Scientist: The binder covers the N-terminal strand of a quercetin dioxygenase-like cupin family protein from Flavobacteriales, along with a neighboring patch of hydrophobic and acidic side chains. The binder is a nanobody, and both chains are numbered sequentially.

Target: MEQIDVKIGEIGTKVLFETEHVKVWDLTLAPGEATKWHKHQMDYMFVVVKNGKVATEYINGEIENQDDEIGIVDFRKKDIPHRLVNNDNQEYKNIVVEFKATFSED

Starting design: EVQLVESGGGLVQAGGSLRLSCAASGRTSSIYDMGWFRQAPGKERTFVARIGLGDGSTYYADSVKGRFTISRDNAKNTVYLQMNSLKPEDTAIYYCAAIILRDDGIVSLYWGQGTQVTVSS

Predicted complex (target, then binder):
């Protein structure tokens, strides 16, 4: 039986803002860079502020590719661990907003 | 450690149905997510379906949406894949996978040994 272990890290590059209601992250990736493997414990949205061809890589091998453009806003439910990879040749940036009312430790 | 045992595979004609089961045993209380992947001869293992054991959320590959249904029993240690309207392209070894969230911030992925599904035309 095959086992694969992954260390879970922080969502984004740095925390920009935090209240009792939301936690807001800057997420900036140089070309070819990836975030740490992370697991959102709450629902979140992101707002794209610099374009990029990116991939969401899930721990189980699922991959979701997307062409992110400035101004795209998307809502995501908390899910299994993943990371974001910048497959573009320029810096990618988004802002992640996590909604604390949806928090669960699972 | 966790052990996963798949069952329910077999030979079926196109248009038919099969139900796969995956029973988890061992230290199962930390299982967060369980699901199914499949591997056709000469191909990479690909995602089929998964279910979150906390909130019951389900996710499906586009190729199986509307035909396959993942579910779990009340014990939360067994998941099922109901496969309807089977096509020859569904022929593969089907693997169960479980995701474990450990206290030390490590996430572990476990695989079963697989069960063969063969869909004849």
């Amino acid at each position: 039986m095959e086992q694969i272990d992954v260390k879970i890290g922080e969502i984004g590059t740095k925390v920009l803002f935090e209240t009792e209601h939301v936690k807001v992250w800057d997420l900036t990736l140089a070309p070819g860079e990836a975030t740490k493997w992370h697991k959102h414990q709450m629902d979140y949205m992101f707002v794209v502020v610099k374009n990029g061809k990116v991939a969401t890589e899930y721990i189980n091998g699922e991959i979701e590719n997307q062409d992110d453009e400035i101004g795209i806003v998307d809502f995501r439910k908390k899910d299994i661990p993943h990371r974001l990879v910048n497959n573009d040749n320029q810096e990618y940036k988004n802002i992640v907003v996590e909604f604390k009312a949806t928090f669960s430790e699972d | 450690e966790v052990q996963l045992v798949e069952s329910g595979g077999g030979l079926v004609q196109a248009g038919g149905s099969l139900r796969l089961s995956c029973a988890a045993s061992g230290r199962t209380s930390s299982i967060y997510d369980m699901g199914w992947f499949r591997q056709a001869p000469g191909k990479e293992r690909t995602f089929v379906a998964r279910i979150g054991l906390g909130d019951g959320s389900t996710y499906y590959a586009d190729s199986v949406k509307g035909r396959f249904t993942i579910s779990r029993d009340n014990a939360k240690n067994t998941v099922y894949l109901q496969m309807n309207s089977l096509k020859p392209e569904d022929t593969a070894i089907y693997y169960c996978a479980a995701i474990i969230l450990r206290d030390d911030g490590i996430v572990s992925l476990y695989w079963g040994q697989g069960t063969q599904v063969t869909v004849s035309s």

How do they meet?

Colleague: CDR3 pairs backbone to backbone with the target's I4, V6 and I8, while CDR1, CDR2 and framework residues lie against the neighboring patch. All structures and binding effects here are computed, not measured. Each edit goes into the parent sequence, meaning the best design so far.

Scientist: In CDR1, Y32 rests against the target's K39 and I80. What does Y32->W do?

Colleague: The design is about as likely to bind, by the model, so the parent stays. Tryptophan keeps K39, trades I80 for P81 and D106, and hydrogen-bonds to D106's backbone, apparently an even exchange.

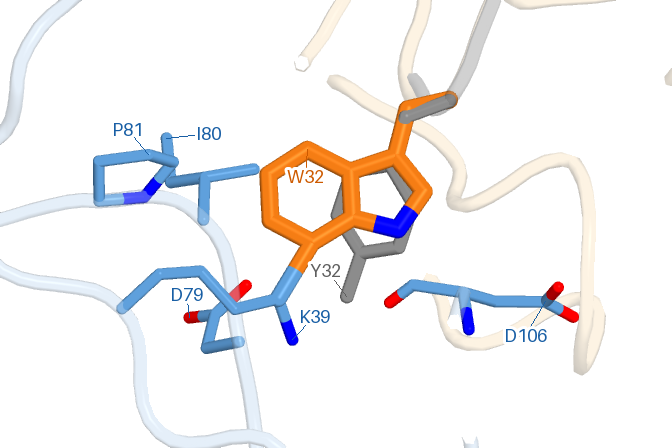
Y32->W near target K39, I80, P81 and D106, with the old side chain gray, the new one orange and target residues blue. In every panel, a dashed line is a polar contact in that particular model; the text follows the consensus of the predictions, so the two can differ.

Scientist: S108 in CDR3 hydrogen-bonds to the target's D5. What about S108->V?

Colleague: The model makes binding far less likely and finds no dependable placement. Valine has no hydroxyl to offer D5, and its branch may crowd the paired strands.

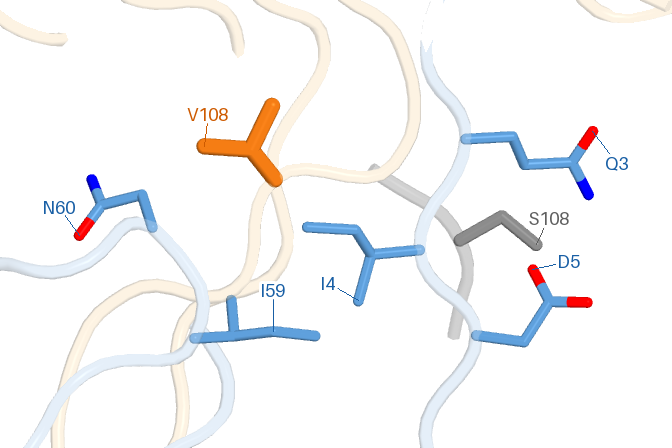
S108->V near target Q3, I4 and D5.

Scientist: Its neighbor L109 shares a backbone hydrogen bond with target I4 and packs against I4 and N60. And L109->D?

Colleague: Predicted binding becomes much less likely, with no settled arrangement. Burying a carboxylate against isoleucine probably costs too much.

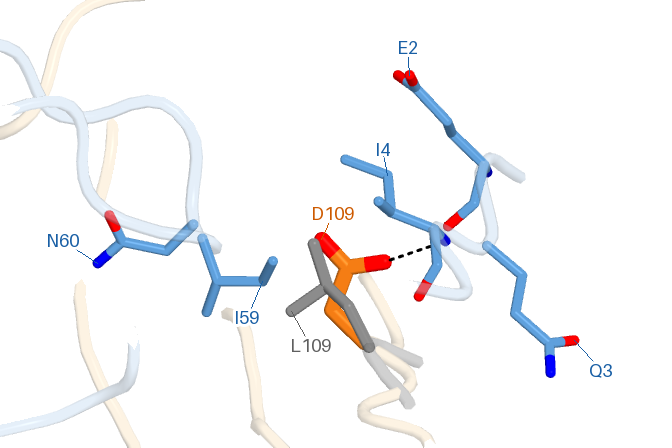
L109->D near target I4, I59 and N60.

Scientist: R102 in CDR3 forms a salt bridge with target D5. How does R102->N fare?

Colleague: The modelled chance of binding hardly moves. Asparagine makes no lasting contact with the target, which suggests the bridge is dispensable. The parent keeps arginine.

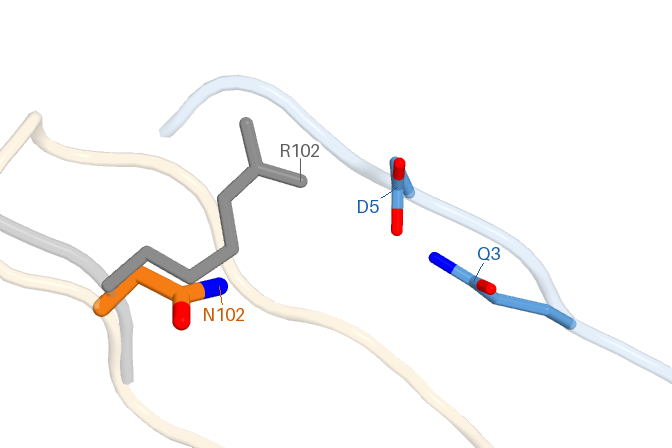
R102->N near target Q3 and D5.

Scientist: V107 in CDR3 pairs with the backbone of target V6, and its side chain meets I8, I59 and P81. What happens with V107->R?

Colleague: That design is far less likely to bind, by the model, and its position is uncertain. A positive charge presumably suits those nonpolar neighbors poorly.

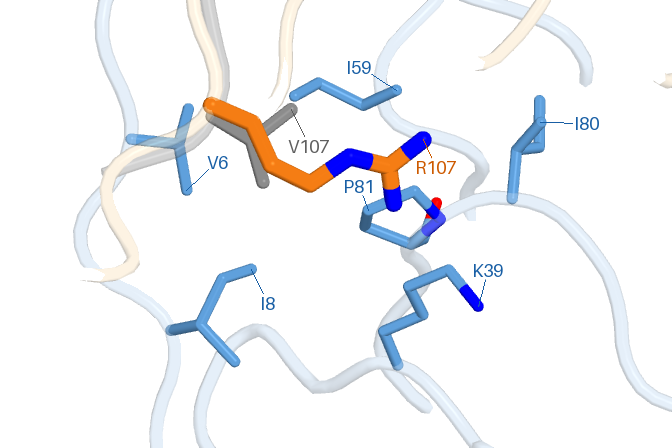
V107->R near target V6, I8, I59 and P81.

Scientist: Back at R102, the bridge to target D5, what about R102->Q?

Colleague: Binding is predicted to be about equally likely, and the parent stands. Glutamine only grazes target Q3. With two neutral replacements tolerated, the charge seems to add little.

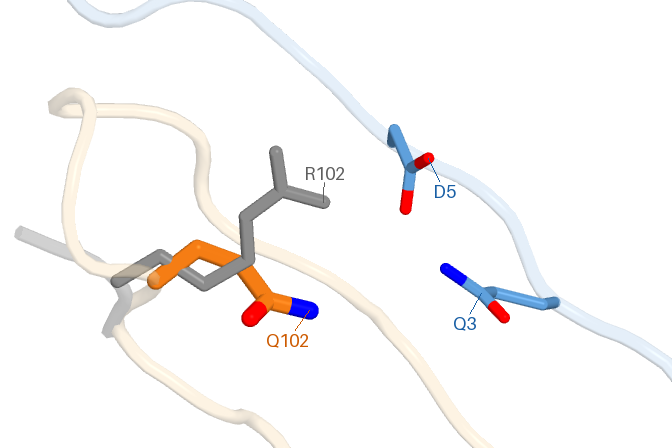
R102->Q near target Q3 and D5.

Scientist: I99 in CDR3 lies against the target's I59 and I80. What does I99->T do?

Colleague: It leaves the design much less likely to bind in the model, without a reliable docking position. Threonine is also branched, but smaller and polar, so it probably covers the two isoleucines poorly.

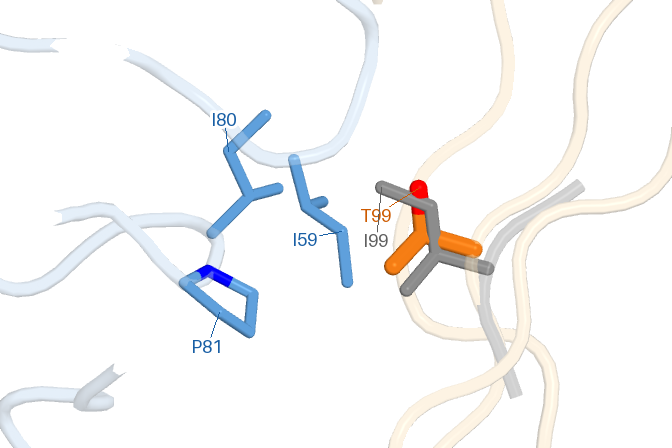
I99->T near target I59, I80 and P81.

Scientist: V107 touches target V6, I8, I59 and P81. How about V107->Y?

Colleague: This design is more likely to bind, by the model, and becomes the parent sequence. Tyrosine keeps the V6 backbone bond and the packing on I8 and P81, gives up I59, reaches K39 and hydrogen-bonds to target D106. The ring plausibly covers the nonpolar surface while presenting its hydroxyl to a polar edge.

Other contacts shift too. The binder's Y95 and W111 now meet target M1, and its L101 meets target D106. Binder G105 loses its backbone bond to I8, and W111 stops packing on target E2. The gain may therefore reflect more than the ring's own contacts.

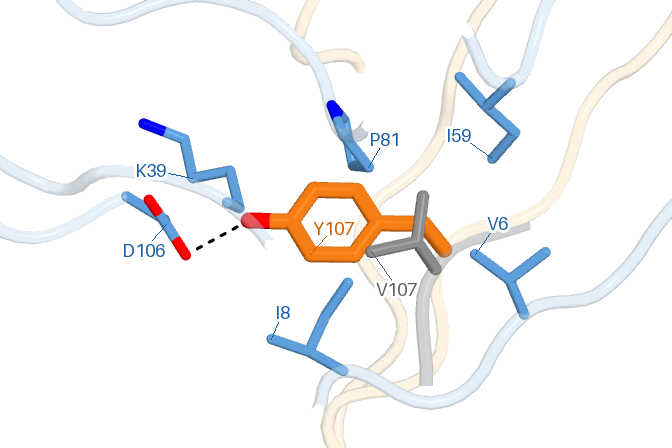
V107->Y near target V6, I8, K39, P81 and D106.

Scientist: D55 in CDR2 has no persistent contact with the target. And D55->S?

Colleague: The predicted likelihood of binding is essentially unchanged, so the edit isn't kept. Serine stays clear of the target too.

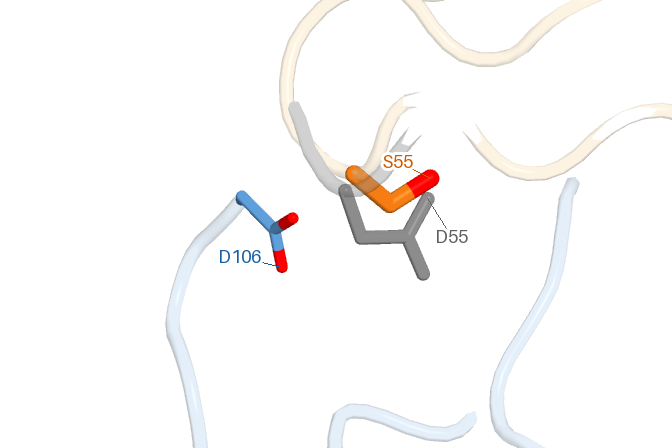
D55->S with target D106.

Scientist: Y107 now bonds to target V6 and D106 and packs against I8, K39 and P81. What about Y107->K?

Colleague: By the model, binding is far less likely, and no convincing complex emerges. As with arginine, the likely problem is charge on a nonpolar patch, with target K39 nearby. Size alone seems insufficient as an explanation, since tyrosine fits.

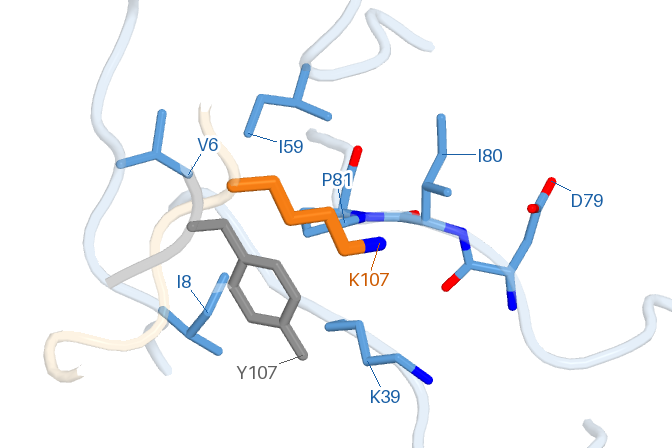
Y107->K near target V6, I8, K39 and P81.

Scientist: R50 in CDR2 forms salt bridges with target E62 and D79 and packs against E62 and I80. What does R50->F do?

Colleague: The design is predicted to be much less likely to bind, with no clear placement. A phenyl ring could cover I80 but cannot balance either acid.

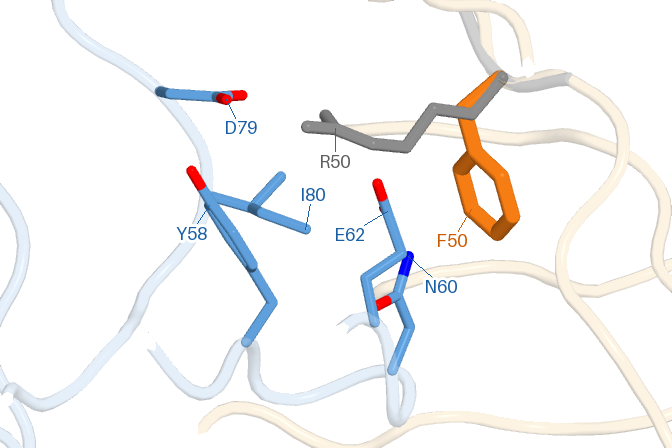
R50->F near target E62, D79 and I80.

Scientist: And R50->M, between those same target acids?

Colleague: Again the model finds binding far less likely and cannot place the binder firmly. Methionine is long and flexible like arginine, so reach without a charged tip appears inadequate.

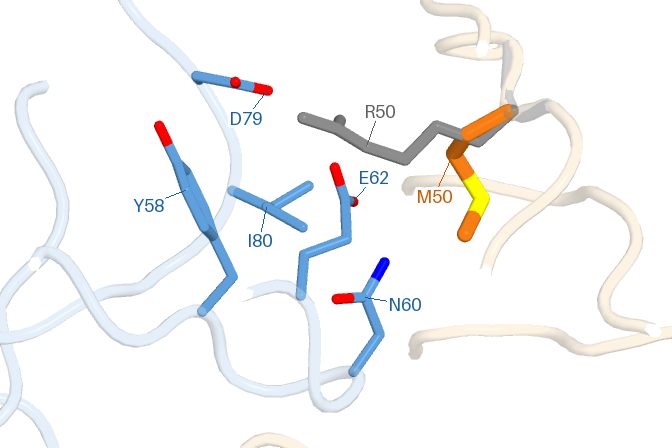
R50->M near target E62, D79 and I80.

Scientist: What about R50->G, removing the side chain that meets target E62, D79 and I80?

Colleague: The computed chance of binding drops sharply, and the arrangement is unresolved. Glycine cannot crowd anything, so the loss common to all three replacements, the paired salt bridges, is the likeliest cause.

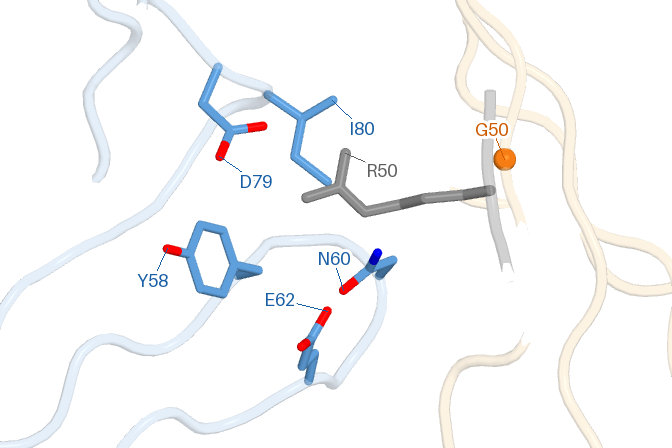
R50->G near target E62, D79 and I80.

Scientist: L109 still sits against target I4 and N60. How does L109->D fare with Y107 present?

Colleague: It is again much less likely to bind, by the model, with no trustworthy geometry. The tyrosine apparently cannot offset a charge placed against I4.

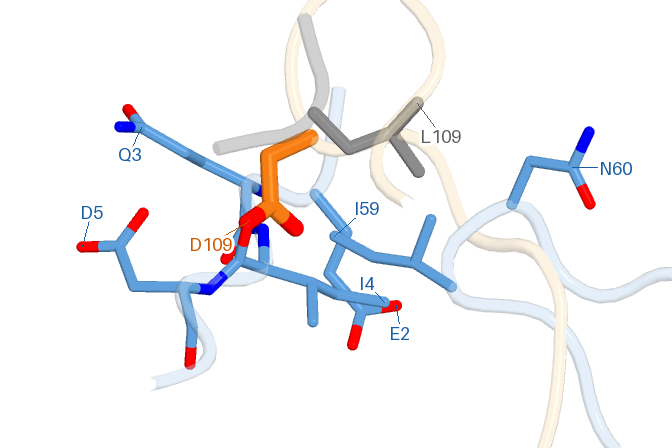
L109->D near target I4, I59 and N60.

Scientist: I99 contacts target I59 and I80. What happens with I99->W?

Colleague: Binding becomes far less likely in the prediction, and the binder has no well-defined position. Tryptophan is probably too bulky. Together with threonine, it suggests a snug site selective for both size and nonpolar character.

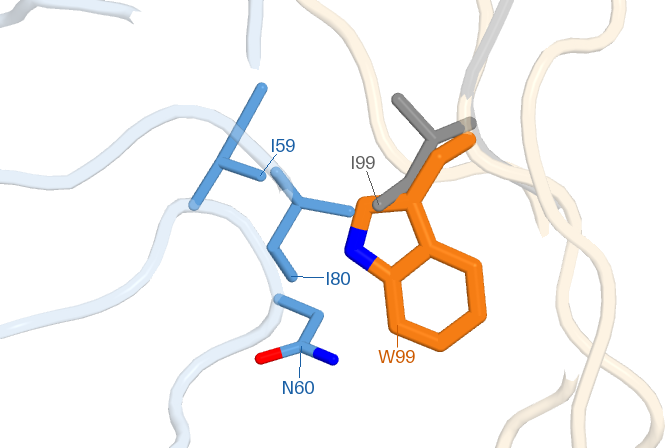
I99->W near target I59, N60 and I80.

Scientist: In the current parent, Y32 hydrogen-bonds to target K39 and packs against K39, I80 and D106. What about Y32->K?

Colleague: The model rates this design more likely to bind, and it becomes the parent sequence, retaining Y107. Lysine only brushes target D106, so direct contacts don't explain the gain. A general attraction to nearby acids is possible but unproven.

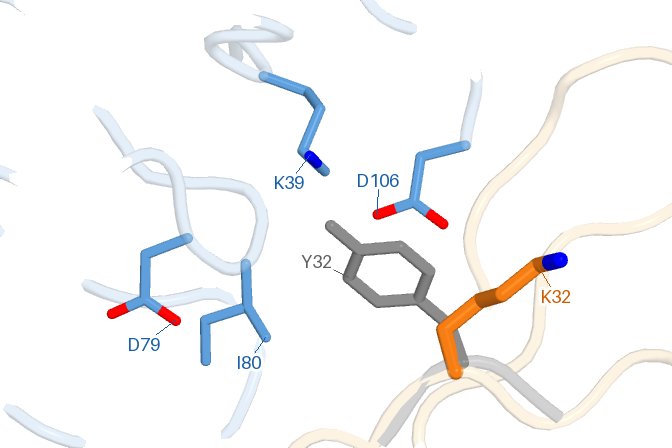
Y32->K near target K39, D79, I80 and D106.

Scientist: D33 in CDR1 packs against target I80 and sits near the similarly charged D79. What does D33->Y do?

Colleague: The design is less likely to bind, by the model, so aspartate stays. Tyrosine hydrogen-bonds to target K39 and packs on K39, D79 and I80, while the binder's Y59 gains contacts with target K77 and K78. However, binder R50 stops packing on E62, and binder I106 loses target V6. The ring may disturb its neighbors enough to outweigh the relief of charge repulsion.

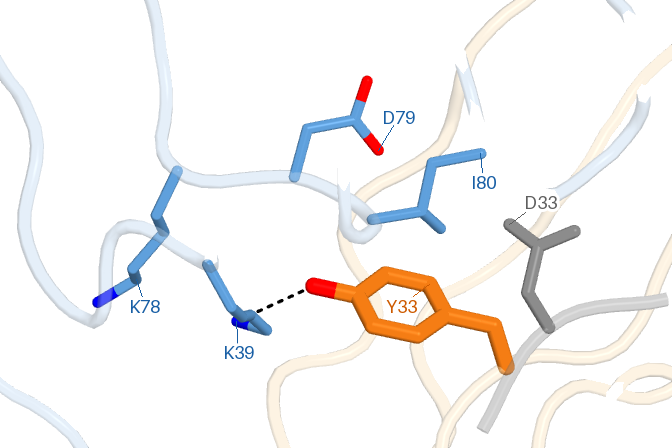
D33->Y near target K39, K78, D79 and I80.

Scientist: Which design is best overall?

Colleague: The one carrying Y32->K/V107->Y. It is far more likely to bind than the starting design, by the model, though its predicted interface is only moderately confident. There, Y107 keeps target V6, I8 and P81 but no longer shows the K39 and D106 contacts.

Final design: EVQLVESGGGLVQAGGSLRLSCAASGRTSSIKDMGWFRQAPGKERTFVARIGLGDGSTYYADSVKGRFTISRDNAKNTVYLQMNSLKPEDTAIYYCAAIILRDDGIYSLYWGQGTQVTVSS

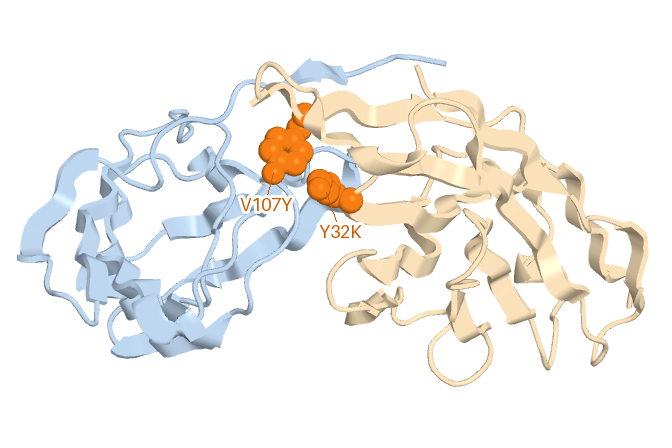
The whole final complex, with the target pale blue, the binder pale orange and side chains that differ from the start as orange spheres.

Scientist: So what does this target want from a binder?

Colleague: The predictions favor a CDR3 paired along the target's N-terminal strand, with tyrosine at binder position 107 against I8 and P81, serine at 108 facing D5, and leucine at 109 against I4. Beside that, they favor isoleucine at binder position 99 on target I59 and I80, and arginine at 50 bridging E62 and D79. In CDR1 they prefer lysine to tyrosine at 32, and aspartate to tyrosine at 33. Binder positions 55 and 102 tolerate the neutral polar replacements tried.

They disfavor positive charge at binder position 107, aspartate at 109, losing the hydroxyl at 108, a smaller polar or much bulkier residue at 99, and an uncharged one at 50.